# Fitting a minibinder to an archaeal UPF0033 protein

A surface that mixes hydrocarbon with charge poses a double problem: a binder must cover the nonpolar groups closely without stranding the polar ones. The target here, a UPF0033 domain-containing protein from Archaea, offered such a surface, with proline, cysteine and aliphatic side chains lying near lysine, arginine and glutamate.

Target sequence: MSDTYKLECFGLVCPMPVAKTKKELQKMNSGDILIVKGDFGEAAENIKRYVEKHGGEIVKHKVEGDNYYLKIKKL

Starting 88-residue minibinder: DNVRKIKLPGAIIFAFPDGFVLVIRSKNEEFLRRKLKELIRIARKIARVRSPRKMRKIRQIQNFLKNNPDLDDEILEVAINTLKRILQ

Modelled complex:
């Protein structure tokens, strides 16, 4: 069984979305899902780079303007 | 510029005439030494910011850094790069 967690980063510029994503992933178990949403577009790429180096996989990545949606699986 | 730089063990502090303070903390002194010139340039550019919207973002970043003194270097690098992009 895996759990799904949600993190909303609206109004937050980097590095806050990356730091919050790190903090949530640290609490999660292998196989758990974290959904991250926000409105500072460059955060999506920064989160992706951090996650892929630190035991996560980007399952889904959607961007519309400055709004982003990331689905992250903790590995 | 009237920006004062204060270098302490584990920290570089920039004090601005208007009362704003930029504090960069890291346990990694080598990281701080490598970033010093870049941070001085950032501080000089901040002193010239006229946009309230840019300044709001800069304050948001500093408040986060102030409240999180143990950030790893990778996250600090993201912060520094974000400041640079705001100041372009």
């Amino acid at each position: 069984m895996s759990d799904t967690y949600k993190l909303e980063c609206f109004g937050l510029v980097c590095p806050m979305p990356v730091a919050k994503t790190k903090k949530e992933l640290q609490k999660m178990n292998s196989g758990d899902i974290l959904i991250v949403k926000g409105d500072f577009g460059e955060a999506a790429e920064n989160i992706k780079r951090y996650v892929e180096k630190h035991g996560g996989e980007i399952v889904k990545h959607k961007v519309e303007g400055d709004n982003y949606y990331l689905k992250i699986k903790k590995l | 510029d009237n920006v004062r730089k204060i270098k302490l063990p584990g920290a570089i502090i920039f004090a601005f005439p208007d009362g704003f303070v930029l504090v960069i903390r890291s346990k990694n002194e080598e990281f701080l030494r490598r970033k010093l010139k870049e941070l001085i340039r950032i501080a000089r550019k901040i002193a010239r910011v006229r946009s309230p919207r840019k300044m709001r973002k800069i304050r948001q970043i500093q408040n986060f850094l102030k409240n999180n003194p143990d950030l790893d270097d990778e996250i600090l690098e993201v912060a520094i790069n974000t400041l640079k992009r705001i100041l372009q």

All structures and effects on binding described here came from computational prediction, and none was measured in a laboratory.

The binder met the target with its second and third helices and the loop between them. Each step applied one or more swaps to the best design so far, called the incumbent, and was judged against it.

## Step 1: V78G

Per the model, binding after V78G fell far below that of the incumbent. Val78, in the binder's third helix, had packed against the target's Cys14, Pro15 and Asn46. The glycine variant could not be placed with confidence. Glycine lacks a side chain and favors helices poorly, so both packing and local structure may have suffered.

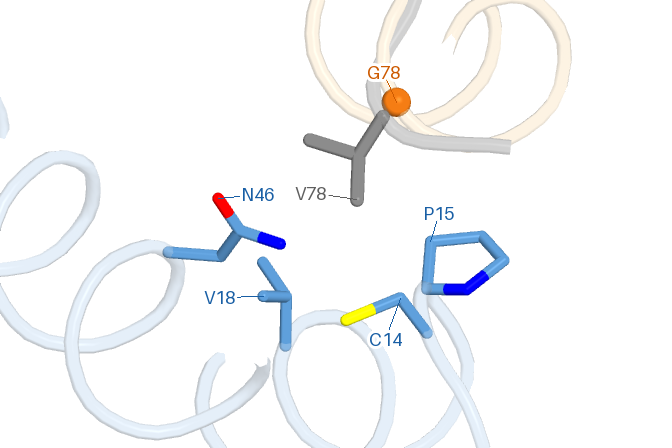
V78G beside target Cys14, Pro15, Val18 and Asn46, with the old side chain in gray, the new residue in orange and the target's residues in blue. In every panel, a dashed line is a polar contact in that particular model; some don't hold up in repeat predictions, and the text doesn't count them.

## Step 2: Q60F + E74D

The Q60F + E74D variant seemed, in the prediction, to bind far less strongly than the incumbent. Gln60, in the binder's second helix, had hydrogen-bonded to the backbone of target Gly11 and Val13 and touched Met16. Glu74, in the third, had paired with target Lys53, hydrogen-bonded to His54 and rested on Tyr50.

No reliable complex emerged. Phenylalanine cannot make those hydrogen bonds and aspartate has a shorter reach, but the blame could not be divided between them.

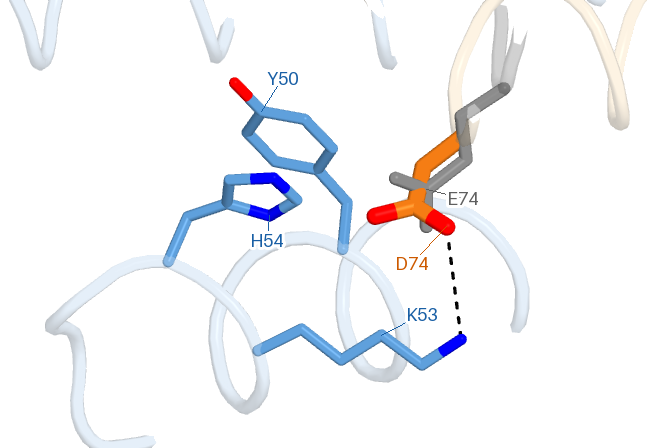
E74D with target Tyr50, Lys53 and His54.

## Step 3: V78I

V78I appeared to help predicted binding, and the variant became the incumbent. Isoleucine kept valine's contacts with target Cys14, Pro15 and Asn46 and also reached Val18. Its extra carbon probably filled spare room on this largely nonpolar patch, consistent with the loss seen for glycine.

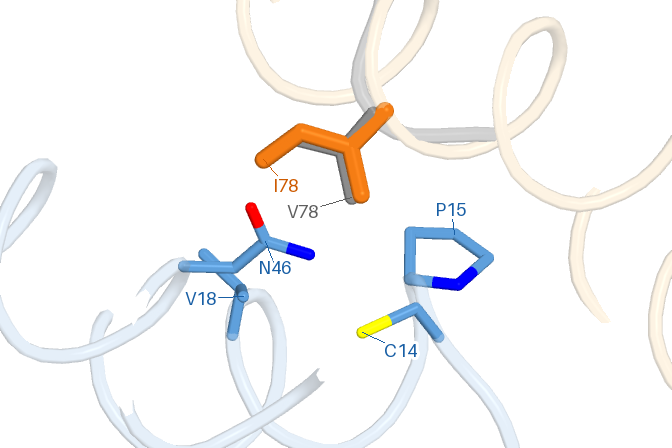
V78I with target Cys14, Pro15, Val18 and Asn46.

## Step 4: F64L

With F64L applied, the hold on the target was expected to weaken sharply. Phe64, in the binder's second helix, had covered target Pro15, Met16 and Ala19, whereas leucine reached only Met16. Binder Ile75 picked up target Val18, but Gln60 and Ile61 lost their contacts with target Val13. The broad ring apparently both covered the patch and helped seat its helix.

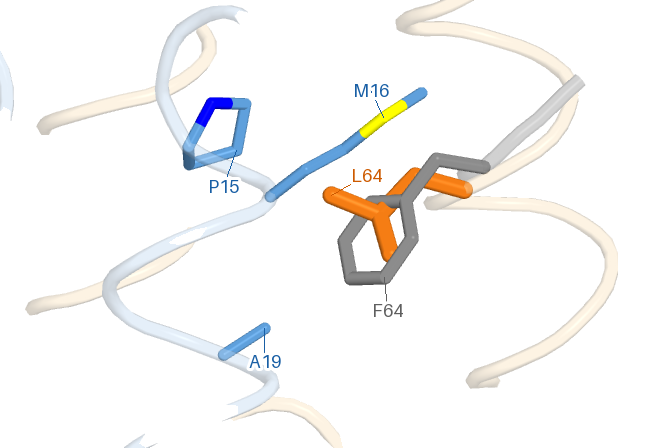
F64L with target Pro15, Met16 and Ala19.

## Step 5: E74M

The model rated E74M a likely improvement, and it joined V78I in the incumbent. The binder gave up its salt bridge to target Lys53 and hydrogen bond to His54, while methionine lay against Arg49, Tyr50 and Lys53. Arginine and lysine have long hydrocarbon stems, and packing on these may have been worth more than the polar contacts, for which water competes.

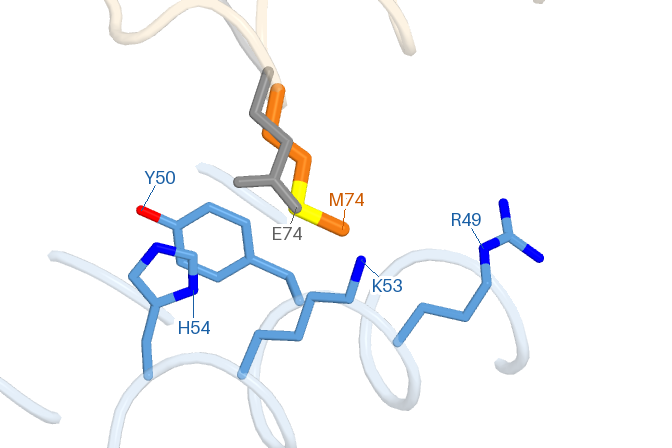
E74M with target Arg49, Tyr50, Lys53 and His54.

## Step 6: F64L

Modelled binding again dropped steeply after F64L, now made alongside Met74. Where the binder's phenylalanine had spanned target Pro15, Met16 and Ala19, the leucine variant had no dependable placement at all. The gain at position 74 evidently did not make the ring dispensable.

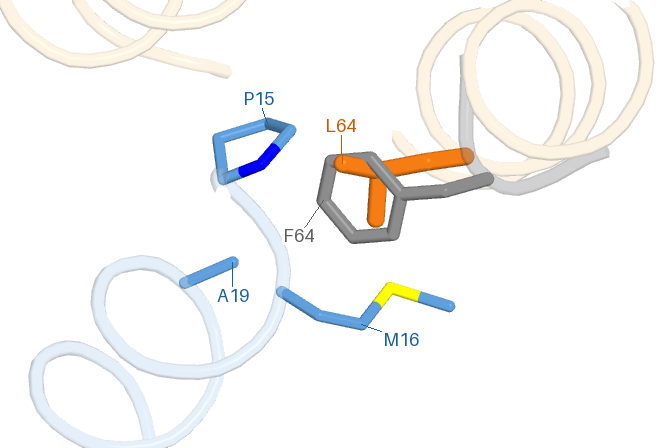
F64L with target Pro15, Met16 and Ala19.

## Step 7: T82E

The T82E variant was predicted to bind less strongly than the incumbent. Thr82, in the binder's third helix, had touched target Cys14 and Phe40, and glutamate kept only Cys14. Binder Ile75 gained target Val18 and Arg85 gained Phe40, but Gln60 lost its backbone hydrogen bonds and its contact with Met16. A longer, charged side chain probably suited this nonpolar spot poorly and shifted the binder.

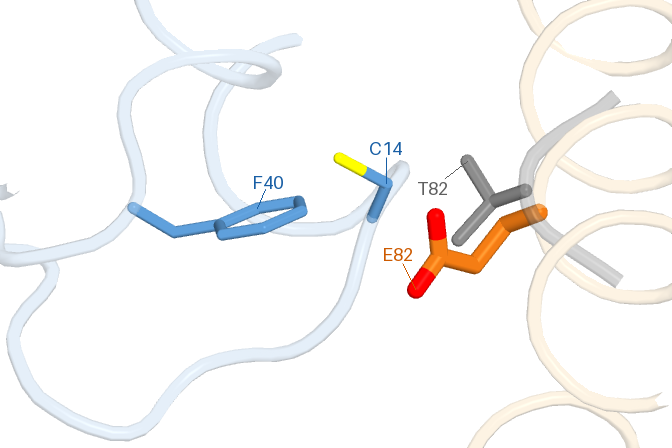
T82E with target Cys14 and Phe40.

## Step 8: I75K

I75K appeared to hurt computed binding badly. Ile75, in the binder's third helix, had sat against target Pro15, Ala19 and Tyr50, and with lysine no trustworthy arrangement was found. The swap put a positive charge on a nonpolar patch near the target's own Lys22, so repulsion may have compounded poorer packing.

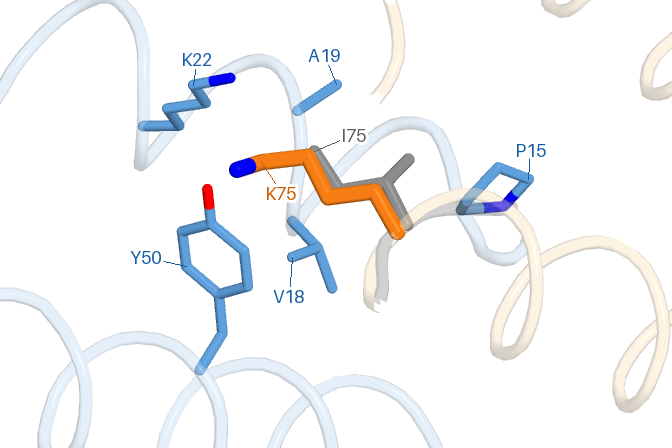
I75K, laid onto the earlier design's pose, with target Pro15, Val18, Ala19, Lys22 and Tyr50.

## Step 9: I75V + R85M

When I75V + R85M was applied, modelled binding weakened greatly. Valine at binder position 75 retained target Pro15 but lost Ala19 and Tyr50. Farther along the helix, Arg85 had formed a salt bridge with target Glu42; methionine touched Glu42 and Phe40 without pairing charges. This step alone could not show which loss mattered.

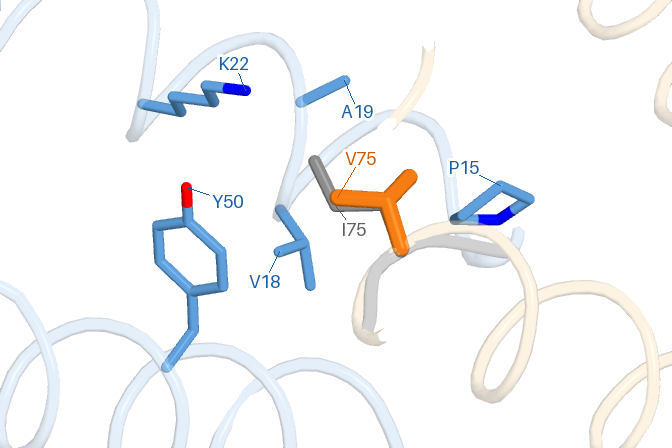
I75V with target Pro15, Val18, Ala19, Lys22 and Tyr50.

## Step 10: I75V

I75V alone was likely a major setback, according to the model. The binder's valine again touched only target Pro15, apparently too short to reach Ala19 and Tyr50. Removing one carbon thus sufficed for a large predicted loss, leaving the effect of R85M unresolved.

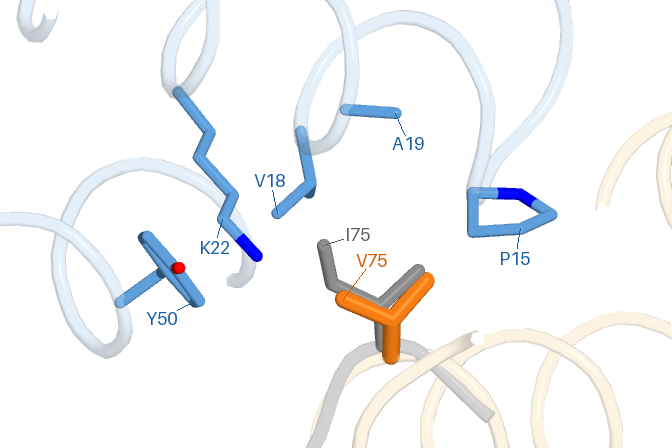
I75V with target Pro15, Val18, Ala19, Lys22 and Tyr50.

## Step 11: M55R

Per the model, binding after M55R moved neither up nor down appreciably, and the incumbent stayed. Neither residue at this position in the binder's second helix made lasting contact with the target, which probably explained the tolerance. Binder Gln60 gained packing on target Val13 without evident benefit.

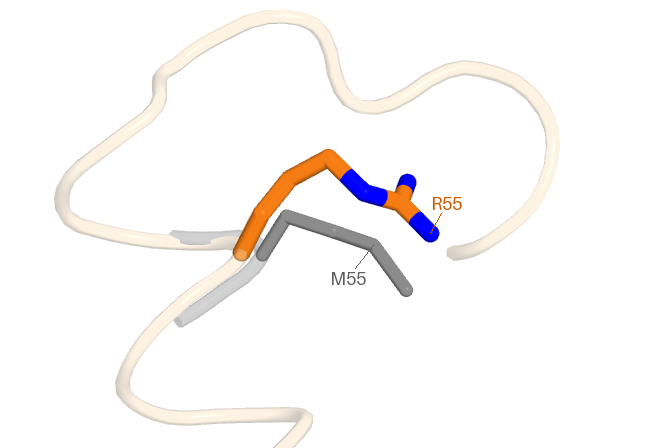
M55R, with no target residue near enough to be drawn.

## Step 12: I6V + F20M

The I6V + F20M variant seemed, by prediction, to bind more strongly than the incumbent, and replaced it. These positions, in the binder's first and third strands, made no consistent target contact before or after. Binder Gln60 gained packing on target Val13, but it had done so in step 11 too. The contacts therefore did not explain the gain, and neither swap could be credited alone.

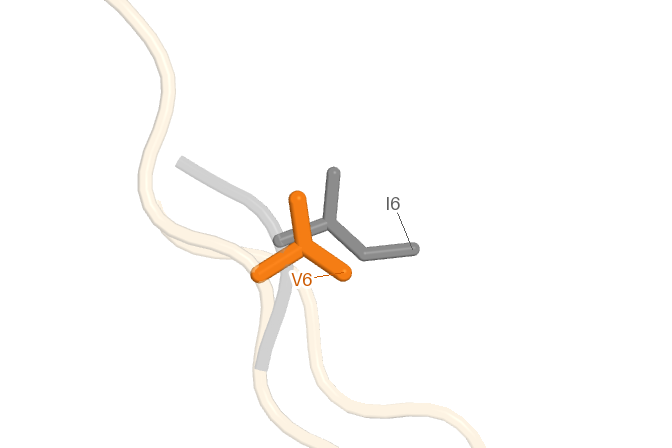
I6V, with no target residue near enough to be drawn.

## Step 13: L83M

L83M appeared to help modelled binding and was carried forward. Neither leucine nor methionine at this position in the binder's third helix steadily touched the target. Flexible methionine may have eased the binder's internal packing, though the contacts offered no explanation.

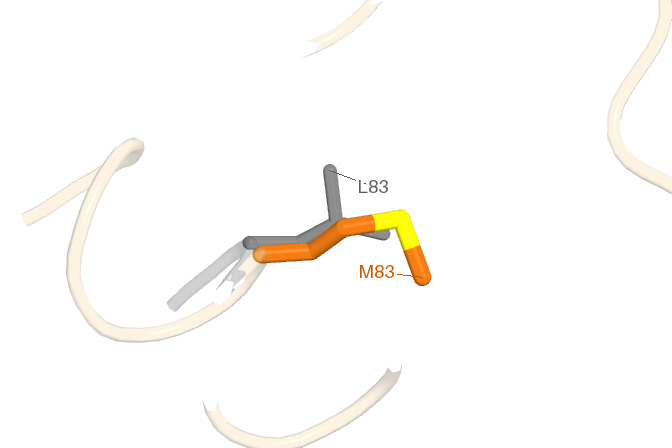
L83M, with no target residue near enough to be drawn.

## Step 14: I75E

With I75E applied, binding was expected to persist about unchanged, so the incumbent kept Ile75. The binder's glutamate lost target Pro15 but retained Ala19 and Tyr50, and it both packed against Lys22 and formed a salt bridge with it. That pairing plausibly repaid the lost packing. Valine had lacked the reach, and lysine had carried the same charge as Lys22.

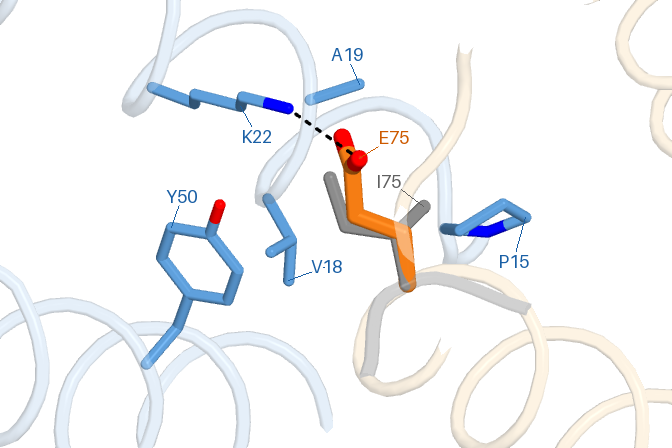
I75E with target Pro15, Val18, Ala19, Lys22 and Tyr50.

## Step 15: D72L + A79L

The prediction marked D72L + A79L as a likely severe setback. Asp72, in the binder's loop, had paired with target Lys22 and both hydrogen-bonded to and packed against Tyr50. Ala79, in the third helix, had touched target Pro15. The variant yielded no credible docking. Leucine could have removed a polar anchor at 72, crowded the proline at 79, or both.

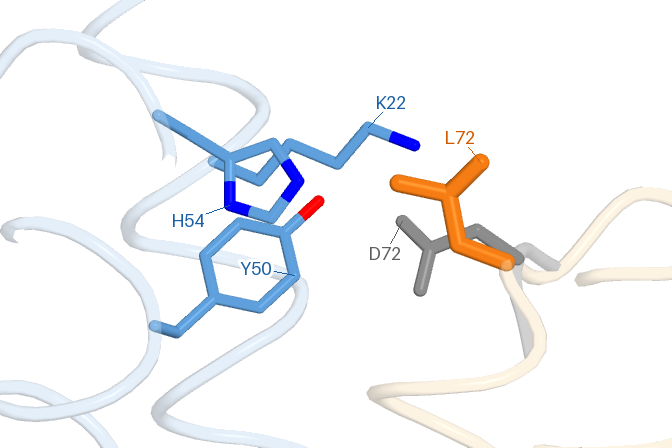
D72L, laid onto the earlier design's pose, with target Lys22, Tyr50 and His54.

## Step 16: Q60I

Modelled binding moved far downward after Q60I. The binder's glutamine had hydrogen-bonded to the backbone of target Gly11 and Val13 and packed against Leu12 and Met16, whereas isoleucine only grazed Met16. Binder Ile75 traded target Ala19 for Val18, Lys57 lost Val13, and Asp72 stopped packing on Tyr50. The amide had probably fixed the binder against the target's loop, a job that neither isoleucine nor the phenylalanine of step 2 could do.

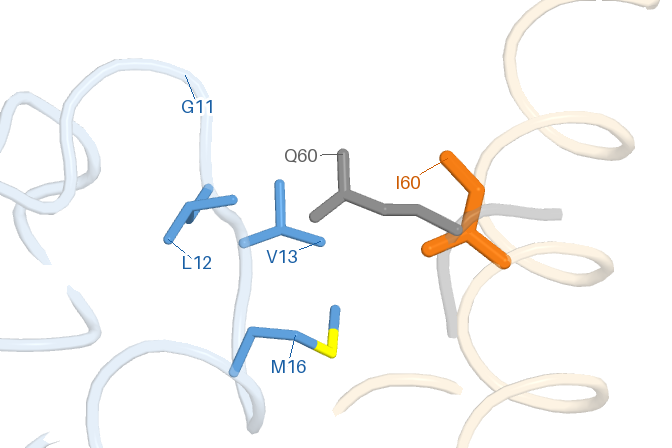
Q60I with target Gly11, Leu12, Val13 and Met16.

## The resulting design

The best design was that of step 13, carrying I6V + F20M + E74M + V78I + L83M. It was predicted to bind far better than the starting design, with a confidently modelled interface.

Final sequence: DNVRKVKLPGAIIFAFPDGMVLVIRSKNEEFLRRKLKELIRIARKIARVRSPRKMRKIRQIQNFLKNNPDLDDMILEIAINTMKRILQ

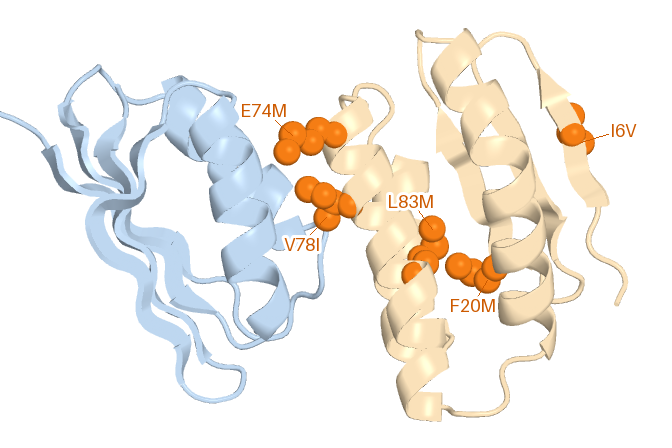
The whole final complex, with the target in pale blue, the binder in pale orange and the side chains that differ from the start as orange spheres.

## What this target wanted

The predictions favored close nonpolar packing around the target's Pro15. On the binder, this meant a broad ring at 64, isoleucine at 78, and a side chain at 75 able to reach target Ala19 and Tyr50, either isoleucine or a glutamate paired with Lys22. Binder Ile61, Ala79 and Thr82 completed the patch, and Met74 suited the stems of target Arg49 and Lys53.

Among polar contacts, the predictions favored binder Gln60 against the backbone of the target's loop. Binder Asp72 and Arg85 paired with target Lys22 and Glu42, though neither was tested alone. The changes to avoid were smaller side chains at 64, 75 or 78, positive charge at 75, glutamate at 82 and a nonpolar replacement for Gln60.